The target was protein disulfide-isomerase from Flavobacterium, possibly a single domain of it: MIKKLLLSLSLLFIMSMHSQVVNWNNDISTAITASNKDKKPMLILFTDSNTSKGALNAQILNTLDFALWSRDNVILVKLDLTDDSSNEYLTRNLSLKKAFGVQELPEICFSKAGIRKEKITYQLIGKTGYKPGGVKSWITDATEILNRQQE

The starting minibinder had 93 residues: SELLKILKSIAKNAKDGEEVEFVYEGIEYIALVYKVKTKKGKELYVVLAYEKNDPDREIQFMIVIEEKDGEFEPVEDKEDYKEAREKAREKYQ

The predicted pose of the binder on its target:
Amino acid sequence: MIKKLLLSLSLLFIMSMHSQVVNWNNDISTAITASNKDKKPMLILFTDSNTSKGALNAQILNTLDFALWSRDNVILVKLDLTDDSSNEYLTRNLSLKKAFGVQELPEICFSKAGIRKEKITYQLIGKTGYKPGGVKSWITDATEILNRQQE
Amino acid sequence: SELLKILKSIAKNAKDGEEVEFVYEGIEYIALVYKVKTKKGKELYVVLAYEKNDPDREIQFMIVIEEKDGEFEPVEDKEDYKEAREKAREKYQ
Repeated sequence: MIKKLLLSLSLLFIMSMHSQVVNWNNDISTAITASNKDKKPMLILFTDSNTSKGALNAQILNTLDFALWSRDNVILVKLDLTDDSSNEYLTRNLSLKKAFGVQELPEICFSKAGIRKEKITYQLIGKTGYKPGGVKSWITDATEILNRQQE
Repeated sequence: SELLKILKSIAKNAKDGEEVEFVYEGIEYIALVYKVKTKKGKELYVVLAYEKNDPDREIQFMIVIEEKDGEFEPVEDKEDYKEAREKAREKYQ
């Protein structure tokens, strides 16, 4: 009886984990719309095919803790800088990399954006990247960055 | 993606140098199609787009399309891609 209940709860948990797949926007415009609608800042990941498999991805971004935290706290957008003929966003992503002062990949920018007089304006909150110490420590630091806007 | 579908359709239907308006994610864009020829004689279609209301006409999207047997797809050859992109940027000035 208890074993069947634990198995059923485990199956429900596994099904819930599948429904929590992290959704990265590939287009900054889509992310801005969602960010304004949900009143959440964007987590903007600058990356490419050479850097997307590194420690930031493996130890932070591909974790359950990050998936749960990001769902509640940010709008995710991945700005791919791979110079590939099928990357229709490359030109704008390169301009954004320059505008945000991103020097090395991968890098994360926390930002808001607004539209004033037909122009998108970005409000950079802070930057971060890979840090050793595990995802929970990383989330604590990221949350602190996001909260520094308050007095 | 929906954006790639739009850009491929513009490459197929627009005349060289024609301005084509489209809407994507609630924003109005102007697309331009340039037919460019590579050094080796291959003809390619460069589709670029800027926001309609951007006085600086900053390019937001650029893709290089090759027609093969009636199909309009992103060019596969990296040298052709880079050459066509550079030629279109020169024309856009």

The site comprised an acidic, polar target loop from Asp83 to Glu88, the following helix bearing Tyr89, Thr91 and Arg92, and a polar patch of Asp27, Ser29 and Thr30, with a further contact at Glu118. All structures and binding effects described here were computed, not measured. Each variant was compared with the parent sequence, meaning the best design up to that point.

## Met62

The first variant put serine in place of binder Met62, a strand residue that only grazed target Glu88 and Thr91. Predicted binding was reduced, and the change was dropped. The variant could not be placed reliably on the target. Such light contacts hardly explained this, though methionine may have supported the binder's own packing.

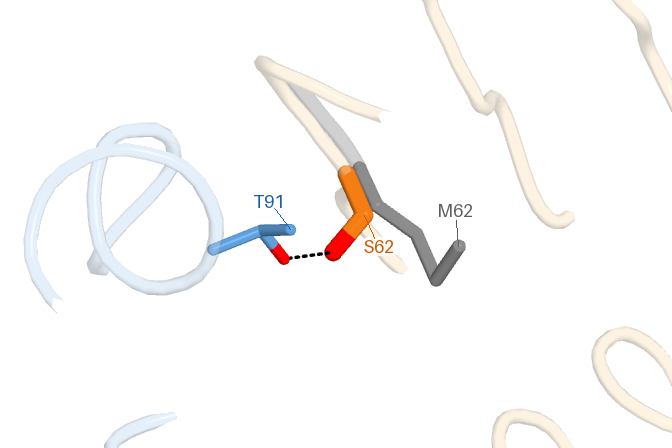
Serine replacing binder Met62 near target Thr91, with the old side chain gray, the new one orange and target residues blue. Throughout, dashed lines are the polar contacts of just the one model drawn; the text goes by what most predictions agree on, which may be fewer bonds.

## Glu25 and Tyr81

Serine replaced binder Glu25, which had rested against target Ser29 and hydrogen-bonded to Thr30. Arginine replaced binder Tyr81, which had hydrogen-bonded to target Asp83 and lain against Asp84 and Ser85. The mutant showed enhanced binding in the prediction and became the parent sequence.

Ser25 hydrogen-bonded to target Asp27 and Thr30. Arg81, on the second helix, kept tyrosine's packing and held target Asp83 through a salt bridge and a hydrogen bond to its backbone. Removing an acid near Asp27 and adding a base near Asp83 both plausibly suited this acidic surface, but their effects were not separated.

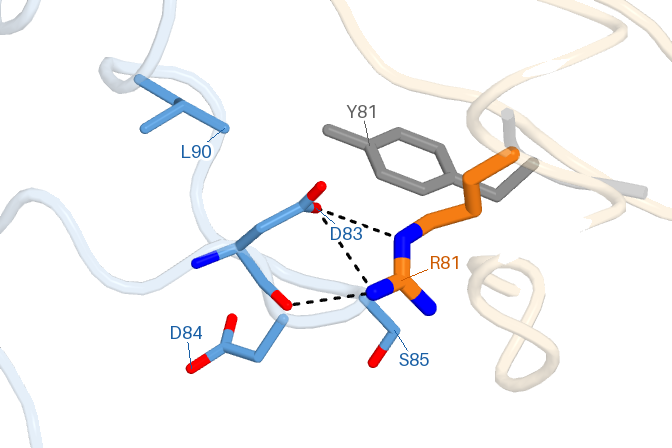
Arginine replacing binder Tyr81, with target Asp83, Asp84, Ser85 and Leu90.

## Gln60

Glutamate took the place of binder Gln60, a strand residue lying against target Arg92. The change was predicted to preserve affinity and was not kept. Glu60 stayed against Arg92 and made a backbone-to-backbone hydrogen bond with it. No salt bridge appeared, which may be why the charge brought no benefit.

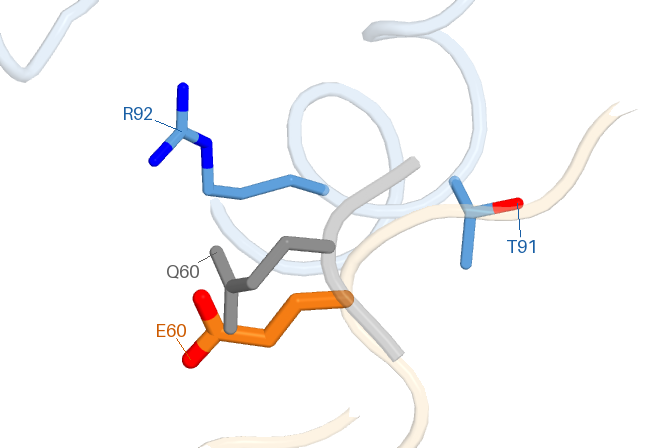
Glutamate replacing binder Gln60, with target Thr91 and Arg92.

## Ile63

Leucine replaced binder Ile63, which had sat against target Ser86 and Glu88. The computed verdict was beneficial, and the change was carried forward. Yet Leu63 only brushed target Ser85, and binder Ile59 lost its contact with target Thr91. The contacts did not account for the gain.

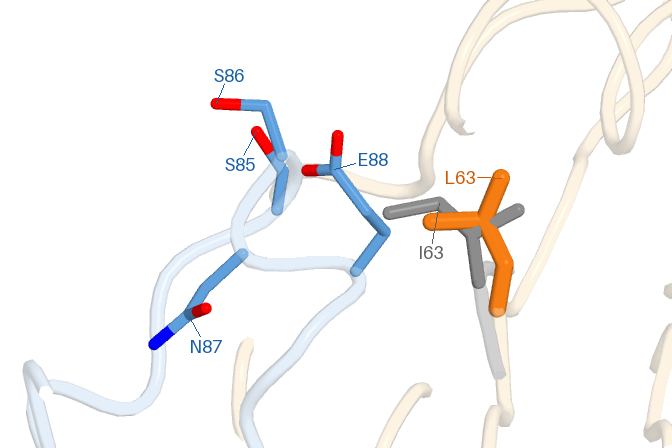
Leucine replacing binder Ile63, with target Ser85 through Glu88.

## Glu58 and Met62

This variant had methionine in place of binder Glu58, which had skimmed target Ser95, and glutamate in place of binder Met62, at the fringe of target Glu88 and Thr91. Its expected engagement with the target faded, so the parent sequence stood. Met58 remained marginal, while Glu62 hydrogen-bonded to target Thr91. As with serine, a polar residue may have substituted poorly for Met62, although position 58 could also have contributed.

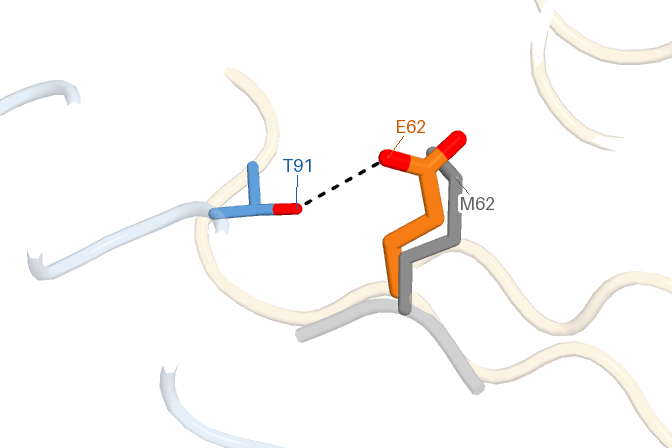
Glutamate replacing binder Met62, with target Thr91.

## Pro55 and Arg81

Glutamate replaced both binder Pro55, which had no lasting target contact, and binder Arg81, the partner of target Asp83. Predicted binding after these changes was sharply reduced, and both were discarded.

Glu55 stayed clear of the target. Glu81 hydrogen-bonded to target Ser85 but brought negative charge close to Asp83, and binder Lys78 and Arg85 lost their hold on that aspartate. Repulsion was the likeliest cause, though losing the proline may also have mattered.

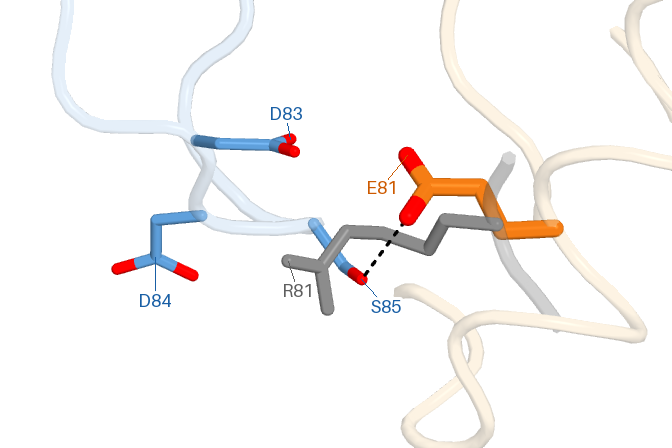
Glutamate replacing binder Arg81, with target Asp83, Asp84 and Ser85.

## Glu58, Met62 and Glu76

Valine went in for binder Glu58 and leucine for Met62, both light contacts, and lysine for Glu76, which had hydrogen-bonded to target Ser85. The mutant's modelled binding was greatly diminished, and it was set aside.

The binder shifted position, with Val58 meeting target Ala99, Phe100 and Tyr122, and Leu62 glancing off Gln150 and Glu151. Lys76 had no stable partner, and binder Tyr24 lost its hydrogen bond to target Asp27. The new hydrophobic contacts apparently could not make up for the disrupted arrangement.

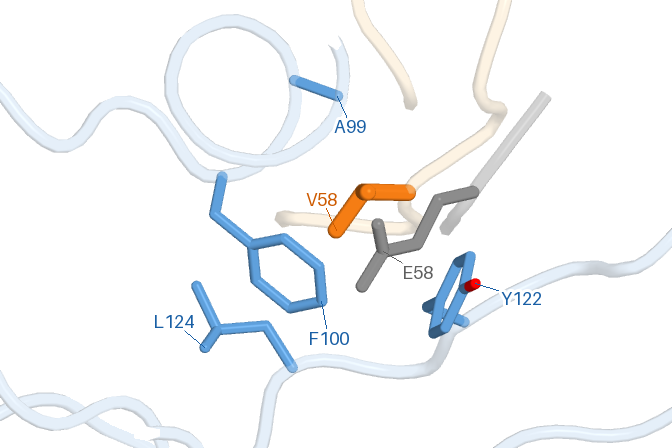
Valine replacing binder Glu58, with the old binder laid onto the new pose beside target Ala99, Phe100, Tyr122 and Leu124.

## Tyr50, Gln60 and Arg81

Phenylalanine replaced binder Tyr50, which had no regular target contact. Methionine replaced binder Gln60, beside target Arg92, and glutamate replaced binder Arg81, salt-bridged to target Asp83. The combination was predicted to lower affinity severely and was not kept. No dependable binding arrangement emerged. An acid facing Asp83 was again the natural suspect, without being isolated.

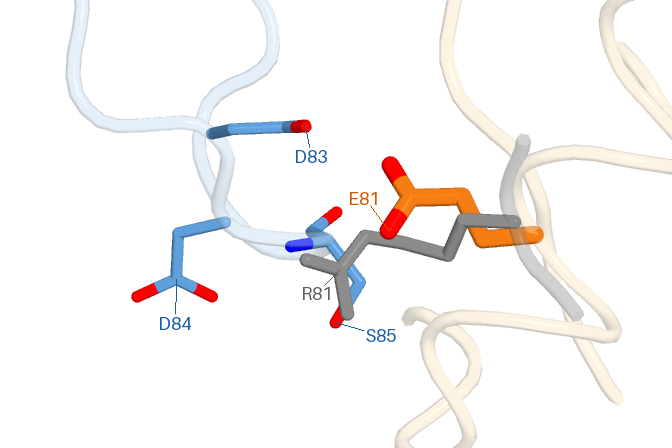
Glutamate replacing binder Arg81, shown with target Asp83 through Ser85.

## Glu76

Lysine in place of binder Glu76, the loop residue hydrogen-bonded to target Ser85, was next tried alone. The computed effect was inconsequential, and the parent sequence was retained. Lys76 merely grazed Ser85, suggesting that the hydrogen bond was dispensable. The earlier shift therefore probably involved Val58, Leu62 or the combination of changes.

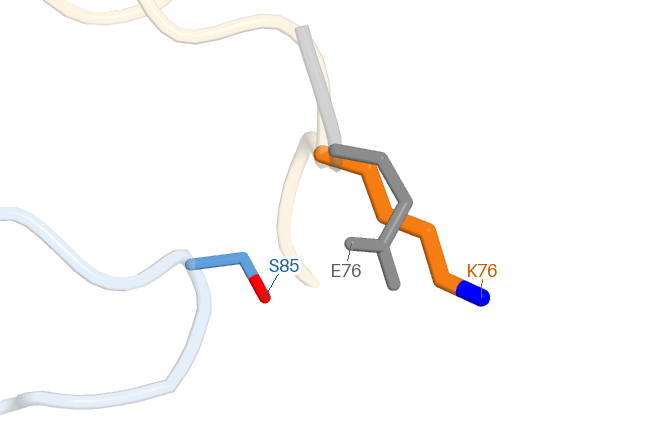
Lysine replacing binder Glu76, with target Ser85.

## Tyr24

Histidine replaced binder Tyr24, which had leaned on target Asp27 and hydrogen-bonded to it and to Tyr89. Predicted engagement with the target intensified, and this became the parent sequence. His24 kept both hydrogen bonds without pressing against Asp27, while binder Ser25 regained a bond to target Thr30 and binder Gln60 settled against target Arg92. The smaller polar ring may have let its neighbours seat better.

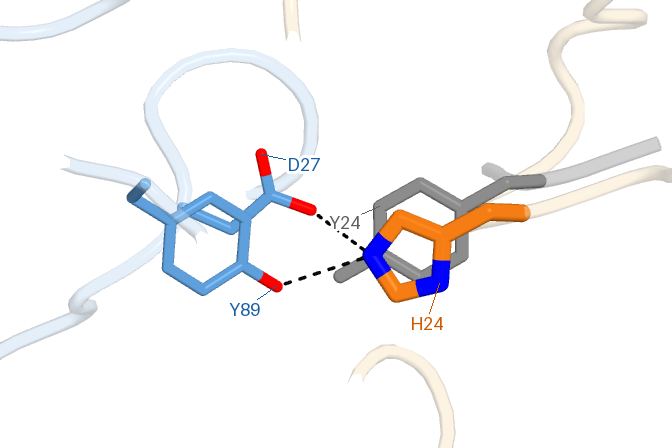
Histidine replacing binder Tyr24, with target Asp27 and Tyr89.

## Tyr29, Phe61 and Val75

Phenylalanine replaced binder Tyr29, which had skimmed target Ser29 and Arg92. Aspartate replaced binder Phe61, which had lain against target Tyr89 and Arg92, and isoleucine replaced binder Val75, at the edge of target Ser85. Modelled binding fell steeply, and the variant was abandoned. It found no convincing placement. Trading an aromatic ring for a short acid near target Glu88 seemed the most disruptive change, but it was not tested alone.

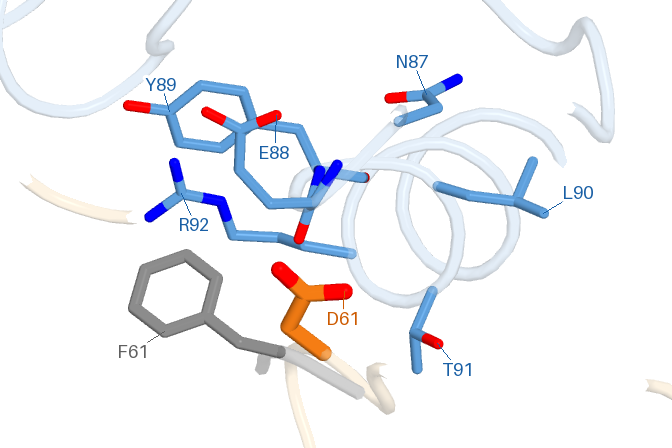
Aspartate replacing binder Phe61, with the variant laid onto the earlier design's pose beside target Asn87 through Arg92.

## Ala14 and Val23

Glycine replaced binder Ala14 and threonine replaced binder Val23, neither of which had touched the target consistently. The mutant's predicted binding was preserved, and the parent sequence stayed. The new residues also made no lasting contact, which probably explained the indifference.

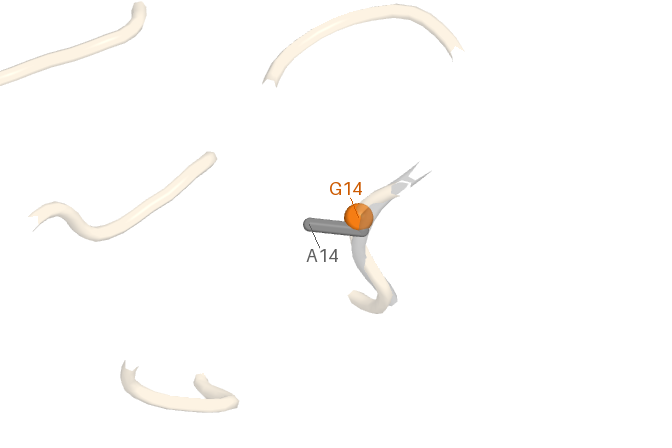
Glycine replacing binder Ala14, with no target residue near enough to draw.

## Ser25, Ile65 and Phe72

Histidine replaced binder Ser25, which had hydrogen-bonded to target Asp27 and Thr30. Phenylalanine replaced binder Ile65 and tyrosine replaced binder Phe72, both strand positions without steady target partners. The set was computed to be affinity-enhancing and was carried forward.

His25 kept both hydrogen bonds and added ring contact with Asp27. Binder Leu4 gained a backbone hydrogen bond to target Glu88, and binder Leu63 now rested against target Ser86 and Glu88. Histidine offered the most direct explanation, but Phe65 and Tyr72, though still away from the target, could have helped by adjusting the sheet.

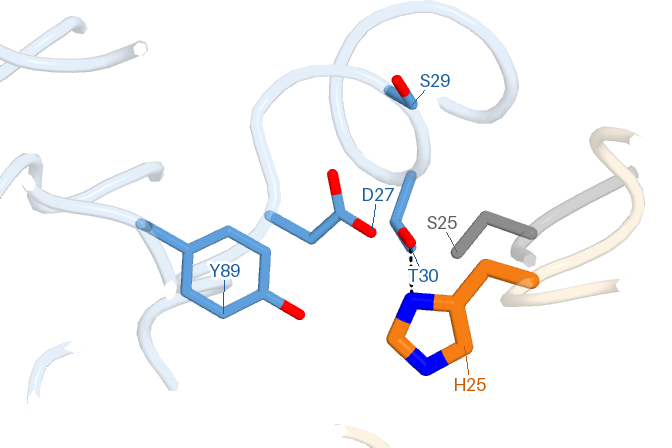
Histidine replacing binder Ser25, with target Asp27, Ser29, Thr30 and Tyr89.

## Glu51 and Lys82

Glycine went in for binder Glu51 and glutamate for binder Lys82, neither previously in sustained contact with the target. The predicted effect was negligible, and neither was kept. Gly51 remained out of contact. Glu82 came near target Asp83, but the like charge seemed tolerable at a position that had supplied no salt bridge.

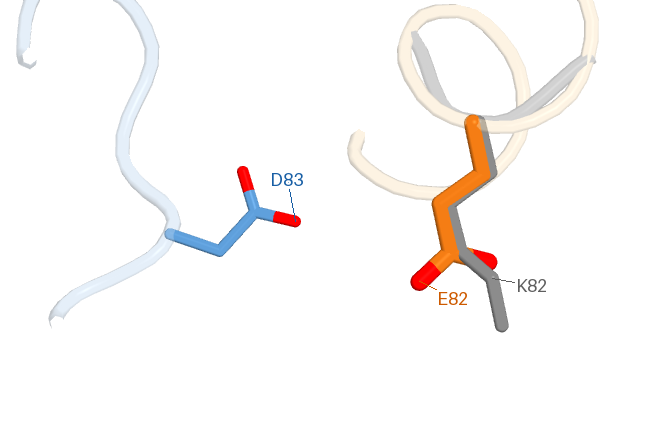
Glutamate replacing binder Lys82, with target Asp83.

## Gln60 revisited

Tryptophan replaced binder Gln60, which had rested against target Arg92. Expected engagement faded markedly, and the change was rejected. Trp60 reached target Ile28, Ser29, Arg92 and Ile120, and new hydrogen bonds formed elsewhere, but binder Phe61 lost its contact with target Arg92. The bulky ring probably disturbed its neighbour's fit, whereas glutamate, similar in size to glutamine, had been tolerated.

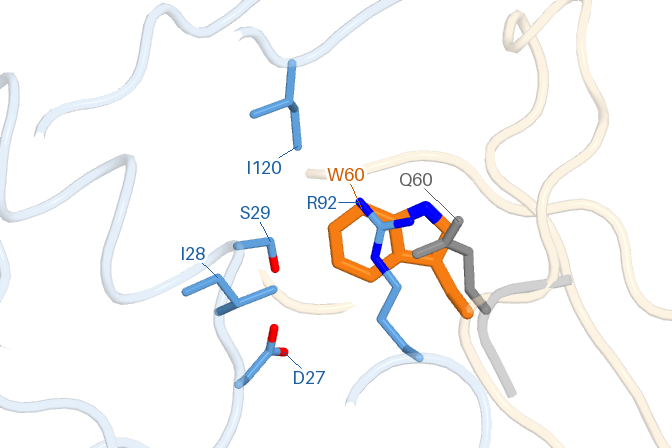
Tryptophan replacing binder Gln60, with target Asp27, Ile28, Ser29, Arg92 and Ile120.

## The resulting design

The best design overall carried His24, His25, Leu63, Phe65, Tyr72 and Arg81. It was predicted to bind far better than the starting design, with a confidently modelled interface.

Its sequence was: SELLKILKSIAKNAKDGEEVEFVHHGIEYIALVYKVKTKKGKELYVVLAYEKNDPDREIQFMLVFEEKDGEYEPVEDKEDRKEAREKAREKYQ

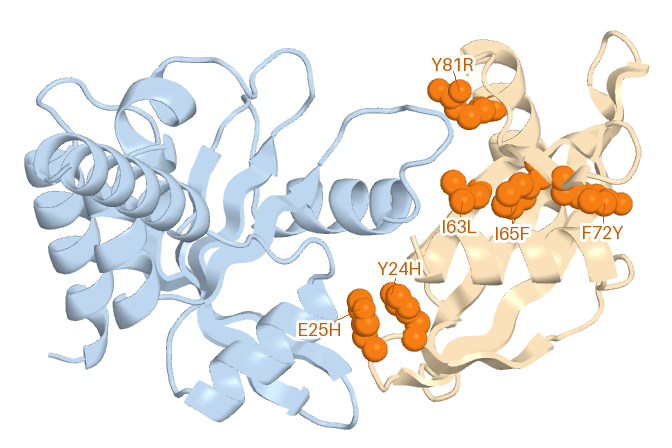
The whole final complex, with the target pale blue, the binder pale orange and side chains that differ from the start as orange spheres.

The predictions favored positive charge facing target Asp83, supplied by binder Arg81 and Arg85, and compact hydrogen-bonding rings at binder positions 24 and 25 for target Tyr89, Asp27 and Thr30. Along the binder's central strand, they favored a glutamine-sized residue at 60 beside target Arg92, an aromatic at 61 against target Tyr89 and Arg92, methionine at 62 and leucine at 63 against target Ser86 and Glu88. Binder Ser1, Leu3 and Leu4 also held target Glu88, and binder Asp56 formed a salt bridge with target Lys119, though none of these was varied.

The predictions argued against tryptophan at binder position 60 and against replacing Met62. Acids at 61 or 81 also looked best avoided, although those appeared only alongside other changes.